A phenylalanine on a strand of the target, a DUF3850 domain-containing protein, lies at the heart of the site, where the first and third helices of a 90-residue minibinder both meet it. All structures and binding effects described here are predicted by computation, and none is measured at the bench.

Target sequence: MNHELKILPRYFQPVLDGAKPFEIRDNSDRNFQEGDTVTLNEWDGERYTGRSAKRQITFVTDYAQQPGYVVFGMKPTDENDKGQLINAYLATCITGYSRYQHEVFLVKKMSRSEIEMIEKSMRLTYAKPGNEFQLATIVPIGQMTEEDLHG

Starting binder sequence: GGNRIMSKAEIKQNRKDLKLMLAVLKKFRIWYKWLIKEEDTPDLRQDLRNIKRLIRVIKRYLKNGFTSNSFDYAESQTGYLVRRIFDRLQ

Folding the sequences together gives this model.
Amino acid sequence: MNHELKILPRYFQPVLDGAKPFEIRDNSDRNFQEGDTVTLNEWDGERYTGRSAKRQITFVTDYAQQPGYVVFGMKPTDENDKGQLINAYLATCITGYSRYQHEVFLVKKMSRSEIEMIEKSMRLTYAKPGNEFQLATIVPIGQMTEEDLHG
Amino acid sequence: GGNRIMSKAEIKQNRKDLKLMLAVLKKFRIWYKWLIKEEDTPDLRQDLRNIKRLIRVIKRYLKNGFTSNSFDYAESQTGYLVRRIFDRLQ
């Protein structure tokens, strides 16, 4: 099962870097289990930024926790892909009056469905009610590994 | 209290708990090394020393055996560190 979670920017980067390989979360409305996946969506307190990371839960315990809370360990969901070169794309969107936002996406094979996914991700992150949103460009920038992107 | 004699079932369960404590502490060790790079304080260094010591102690318990008092010590110290990390993430 996959769990969607919010994470503050100050903790998101360490997760990407492998420096924070765990979470302490309220489990009262969830059922975190070893083998489940989590999607950590970076959220700055007002909106999603457009960055996310997927991890696989390696253990779960409520040992010595406050009631309803668990600690779970986590690792990247595909360890074999961590060292692979993947095509990297710089996506740019425009919100409102020429506010530009940029993100890098790793895409093994670009297709219409992948473009739609990129647009949905950036729209979820940057679009606000009453403001125009436009995916302006997707530009290839070579190849990199997940470690290259997140390092 | 003093040391209690533990049943075979109790020893088995407490070994499982020690392994979970060890897994948690190894993750905390990685996180505290990062925290110290961001802000090096005496409190953070003391916590990291405690984490490292607990890892060594729990590994020794799993290899050589343990008493109810040694299990209670590991449990209490790990719980304290879990609470400190929870508070930091607020």
């Amino acid at each position: 099962m996959n769990h969607e979670l919010k994470i503050l920017p100050r903790y998101f980067q360490p997760v990407l870097d492998g420096a924070k390989p765990f979470e302490i979360r309220d489990n009262s409305d969830r059922n975190f289990q070893e083998g489940d996946t989590v999607t950590l969506n970076e959220w700055d307190g007002e909106r999603y930024t457009g960055r996310s990371a997927k991890r696989q839960i390696t253990f779960v315990t409520d040992y010595a926790q406050q009631p309803g809370y668990v600690v779970f360990g986590m690792k990247p969901t595909d360890e074999n892909d961590k060292g692979q070169l993947i095509n990297a794309y710089l996506a740019t969107c425009i919100t409102g009056y020429s506010r530009y936002q940029h993100e890098v996406f790793l895409v093994k094979k670009m297709s219409r469905s992948e473009i739609e996914m990129i647009e949905k991700s950036m729209r979820l992150t940057y679009a606000k009610p009453g403001n125009e949103f436009q995916l302006a460009t997707i530009v290839p920038i070579g190849q990199m590994t997940e470690e290259d992107l997140h390092g | 209290g003093g040391n209690r004699i533990m049943s075979k079932a109790e020893i088995k369960q407490n070994r499982k708990d020690l392994k979970l404590m060890l897994a948690v502490l190894k993750k905390f060790r990685i996180w505290y090394k990062w925290l110290i790079k961001e802000e090096d304080t005496p409190d953070l260094r003391q916590d990291l020393r405690n984490i490292k010591r607990l890892i060594r102690v729990i590994k020794r318990y799993l290899k050589n055996g343990f008493t109810s008092n040694s299990f209670d010590y590991a449990e209490s110290q790990t719980g304290y560190l879990v609470r400190r990390i929870f508070d930091r993430l607020q």

Each design alters the current lead, initially the starting binder. The substitution K27->D, in helix 1, has a positive predicted effect. Both lysine and aspartate rest against target P21, F22 and F59, so the contacts do not explain the gain, though a shorter or negatively charged side chain may suit the spot. D27 is carried forward.

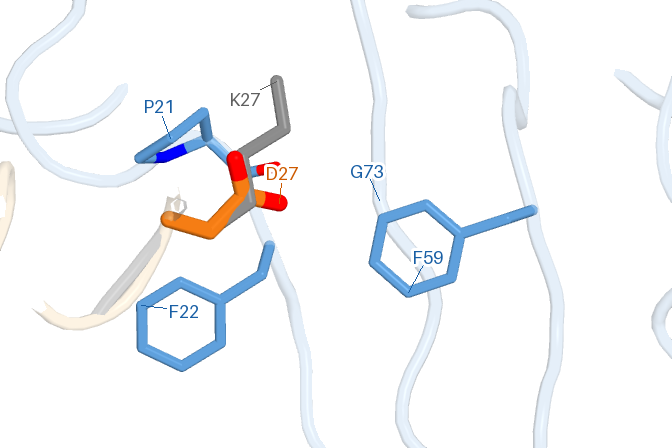
K27->D near target P21, F22 and F59, with the old binder overlaid on the new pose, the old side chain gray, the new one orange and target residues blue. Only one of the repeated predictions is pictured each time, with dashes for its possible hydrogen bonds; the text counts only contacts that most of the models share.

With F28->Y, the design is predicted to bind far more weakly. Binder F28 lies against target F22, whereas the tyrosine design cannot be placed reliably on the target. The added hydroxyl may lack room or a hydrogen-bond partner in this nonpolar contact.

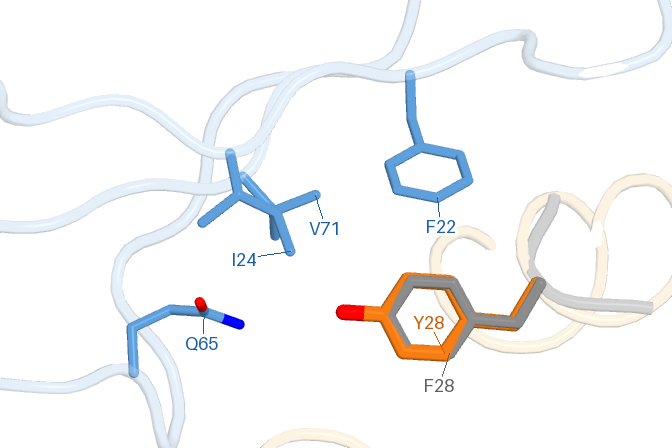
F28->Y beside target F22, I24, Q65 and V71.

D27->I ranks lower than the current lead. Isoleucine touches the same target P21, F22 and F59, and binder L89 gains contact with target F22, so lost packing is not the evident cause. Despite its nonpolar neighbors, this position appears to prefer aspartate, which stays.

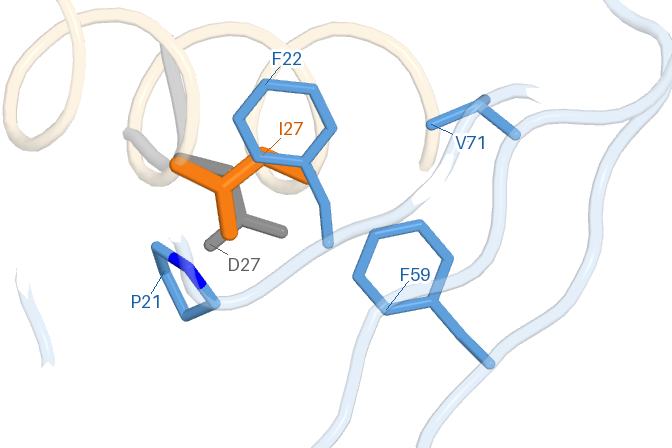
D27->I near target P21, F22 and F59, with the old binder overlaid on the new pose.

In helix 3, R83->M is predicted to be neutral. Arginine leans on target Q66, while methionine only grazes target A64. This suggests that the arginine contact contributes little, and the current lead stands.

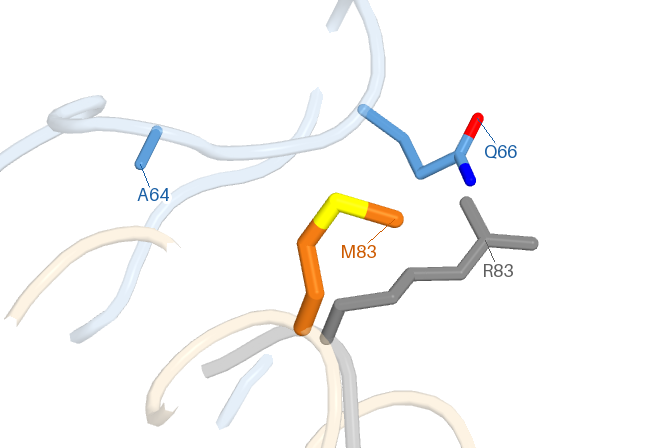
R83->M with target A64 and Q66.

R83->Q is superior by the score. Where arginine simply rests against target Q66, glutamine forms a hydrogen bond to it. Amides can both donate and accept such bonds, which plausibly suits this polar loop residue. Q83 joins the current lead.

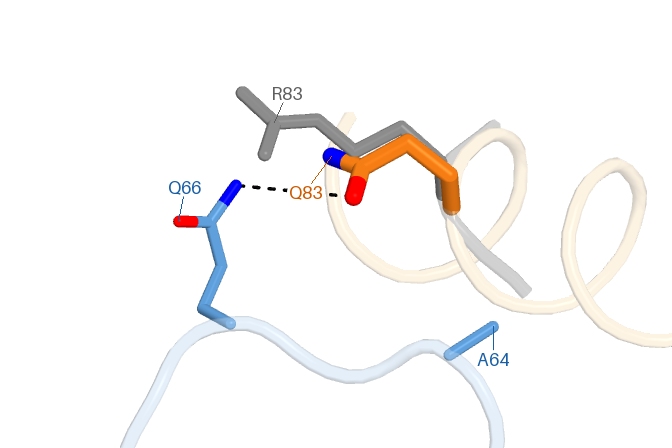
R83->Q with target A64 and Q66.

Back in helix 1, I30->N is predicted to be severely damaging. Isoleucine covers A19 and P21 in a target loop, but asparagine loses P21 and scarcely reaches A19. Neither target side chain can hydrogen-bond to an amide, so the lost packing probably goes uncompensated.

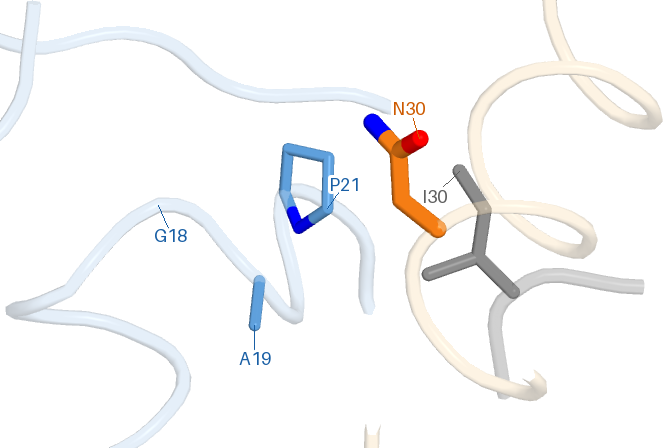
I30->N beside target G18, A19 and P21.

D17->M leaves the ranking about the same. Aspartate both touches and hydrogen-bonds to target Y63, and methionine keeps only the packing. Elsewhere, binder E75 and G79 gain backbone hydrogen bonds to that tyrosine and binder T78 settles against it, while binder I85 loses target I24. These shifts may cancel out, and D17 remains.

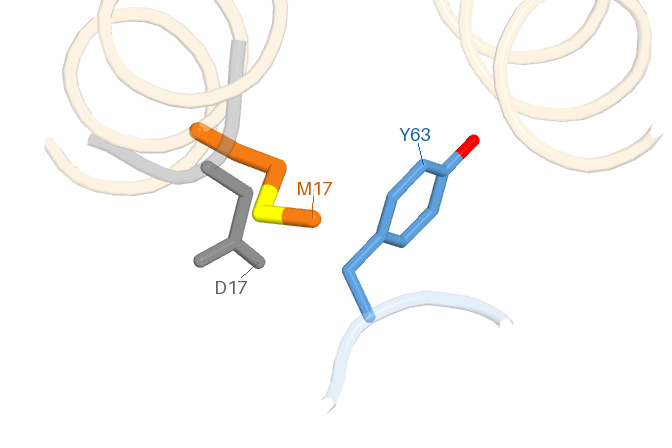
D17->M next to target Y63.

The paired substitutions V82->I and I85->T, in helix 3, give a design predicted to bind much more tightly. In the current lead, V82 touches target V71, and the larger isoleucine reaches target Y63 and A64 as well. Threonine at 85 preserves the contacts with target F22 and I24, and binder L20 picks up target F59. Fuller packing at 82 is a plausible contributor, but neither substitution is tested alone, so the credit belongs to the pair. Both are carried forward.

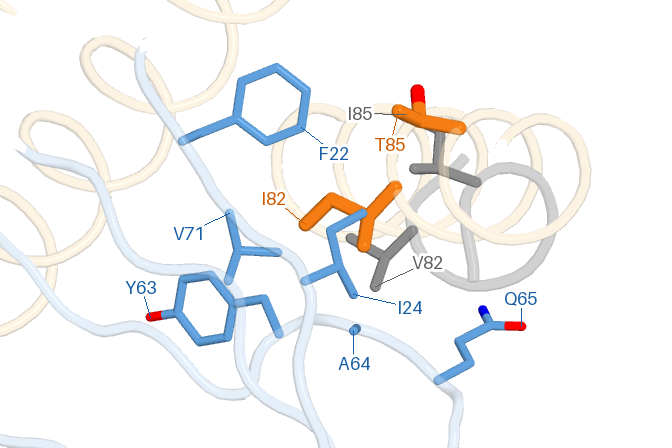
V82->I and I85->T among target F22, I24, Y63, A64 and V71.

D17->W is predicted to be tolerated, with no real gain, and is not kept. Tryptophan lies against target Y63 without the hydrogen bond that aspartate makes. As with methionine, a larger nonpolar surface may roughly repay the lost bond.

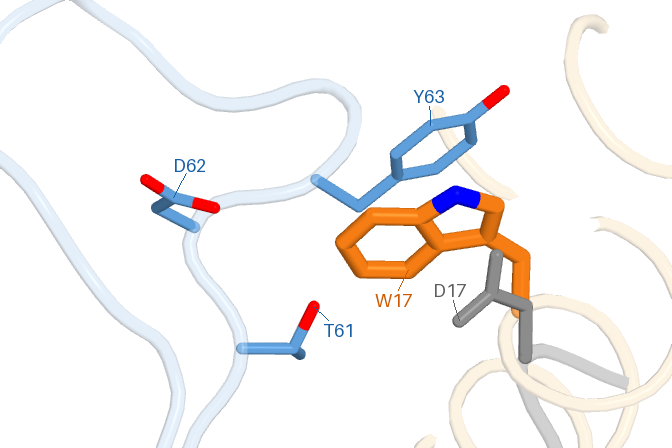
D17->W near target T61, D62 and Y63.

The predicted effect of I30->T is negligible, so I30 stays. Threonine retains the contacts with target A19 and P21, and a hydrogen bond appears between the backbones of binder W31 and target A19. Unlike asparagine, threonine branches at the beta carbon as isoleucine does, which suggests that some polarity is acceptable if that shape survives.

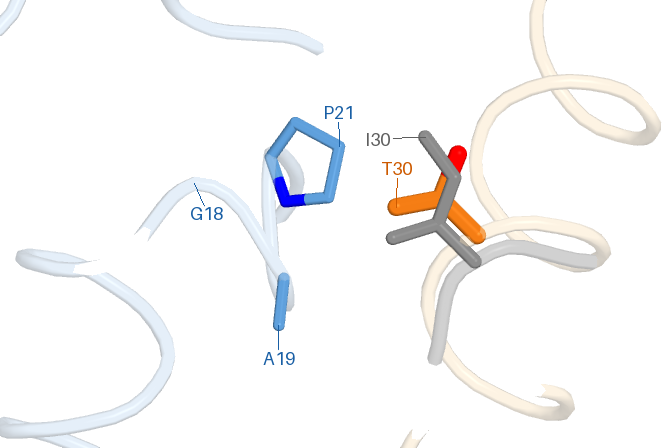
I30->T beside target G18, A19 and P21.

V24->T, also in helix 1, is predicted to be advantageous. Valine touches the target strand residues F59 and V71, while the similarly sized threonine keeps only F59, and binder L20 slips away from that phenylalanine. The substitution adds a hydroxyl, but the contacts show only losses and leave the improvement unexplained. T24 enters the current lead.

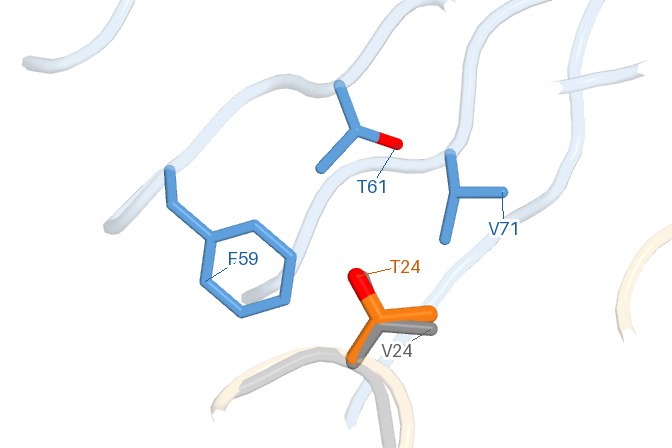
V24->T with target F59, T61 and V71.

A design carrying F86->L in helix 3 ranks about level with the current lead and does not replace it. Leucine meets target I24, Q66 and Y69 just as phenylalanine does. Binder T24 also gains target V71, and binder F28 and I82 gain target I24. Nonpolar bulk seems sufficient at 86, with or without a ring.

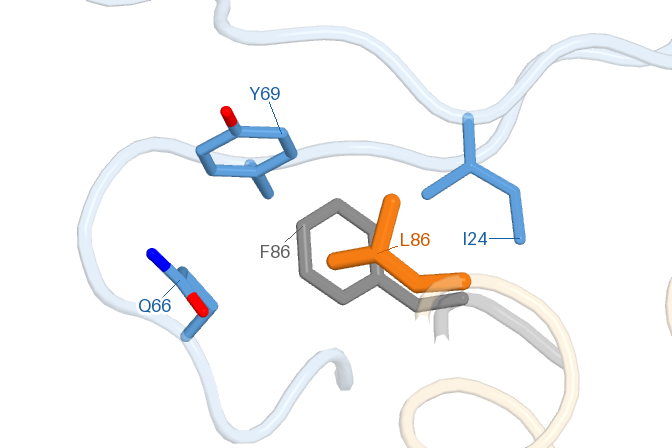
F86->L among target I24, Q66 and Y69.

For T85->Y, the predicted effect is strongly negative. Threonine fits against target F22 and I24, but with tyrosine no dependable bound arrangement emerges. Since isoleucine also fits here, the likely problem is the size of the ring.

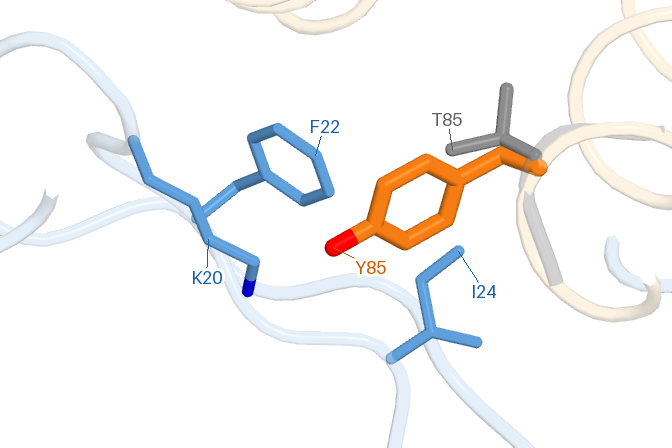
T85->Y near target K20, F22 and I24, with the variant overlaid on the earlier design's pose.

F28->N ranks far lower. It removes the ring that meets target F22, and the binder's placement becomes uncertain. A small polar amide is presumably a poor replacement for aromatic packing. Taken with the tyrosine design, this points to a need for both a close fit and a nonpolar surface.

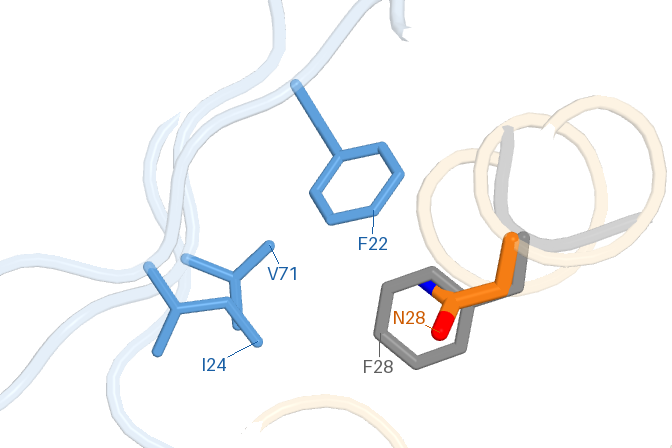
F28->N near target F22, I24 and V71, with the variant overlaid on the earlier design's pose.

E75->T, in helix 3, makes essentially no predicted difference. Glutamate only brushes target Y63, whereas threonine sits against it, and binder T24 gains target V71. The added contact apparently counts for little, and E75 is retained.

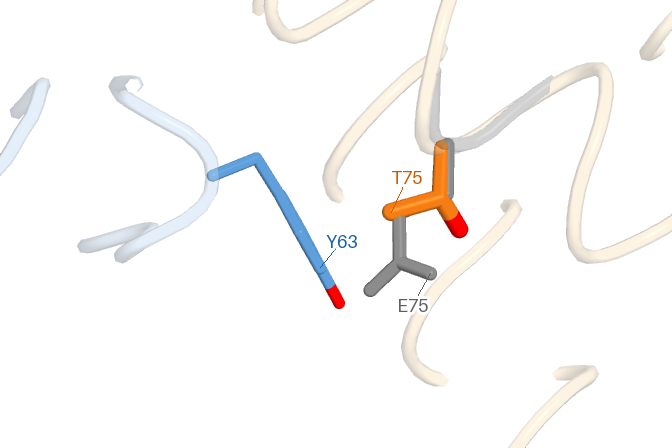
E75->T next to target Y63, with the old binder overlaid on the new pose.

Together, L20->S in helix 1 and L89->W in helix 3 are inferior by the score. Binder L20 skims target F59, V60, T61 and Y63, while serine hydrogen-bonds to T61 and the V60 backbone. At 89, tryptophan keeps target Y11 but trades target K20 for I24 and R25. Binder T24 gains a hydrogen bond to target T61 and contact with target V71, yet binder D17 and M21 both lose hold of target Y63. That loss may outweigh the new bonds, although neither substitution can be blamed alone.

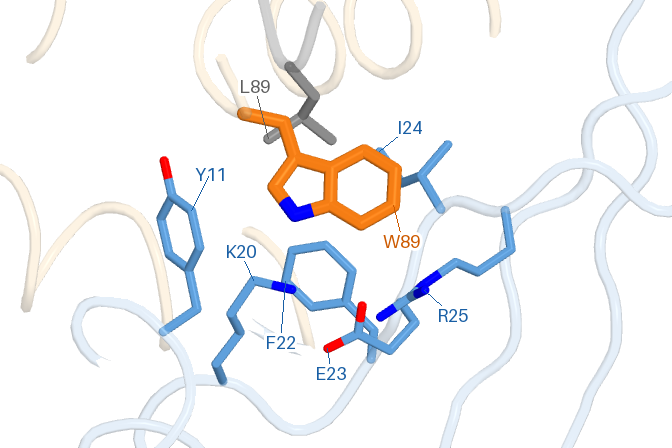
L89->W among target Y11, K20, I24 and R25.

The best design overall combines V24->T, K27->D, V82->I, R83->Q and I85->T. It is predicted to bind far more tightly than the start, and its interface is modelled with confidence.

Final binder sequence: GGNRIMSKAEIKQNRKDLKLMLATLKDFRIWYKWLIKEEDTPDLRQDLRNIKRLIRVIKRYLKNGFTSNSFDYAESQTGYLIQRTFDRLQ

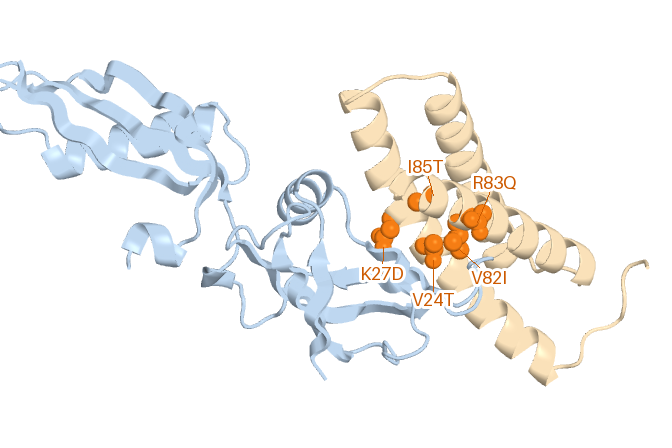
The whole final complex, with the target pale blue, the binder pale orange and side chains that differ from the start as orange spheres.

The predictions favor a binder that surrounds target F22 with closely fitting side chains: phenylalanine at 28, aspartate rather than lysine or isoleucine at 27, and a compact residue at 85. Threonine there does best in company with isoleucine at 82, which spans target Y63, A64 and V71. They also favor a beta-branched residue at 30 over target A19 and P21, threonine at 24 against target F59, and glutamine at 83, although in the final model it rests on target Q65 without the earlier hydrogen bond to Q66. Binder W31 and W34 cover the region around target P14, and binder M21 and A23 meet target Y63 and F59 respectively, but alternatives to these are untested.

Binder positions 17 and 75 tolerate the substitutions tried, and 86 accepts either phenylalanine or leucine. The predictions weigh against pairing serine at 20 with tryptophan at 89, and most heavily against tyrosine or asparagine at 28, asparagine at 30 and tyrosine at 85.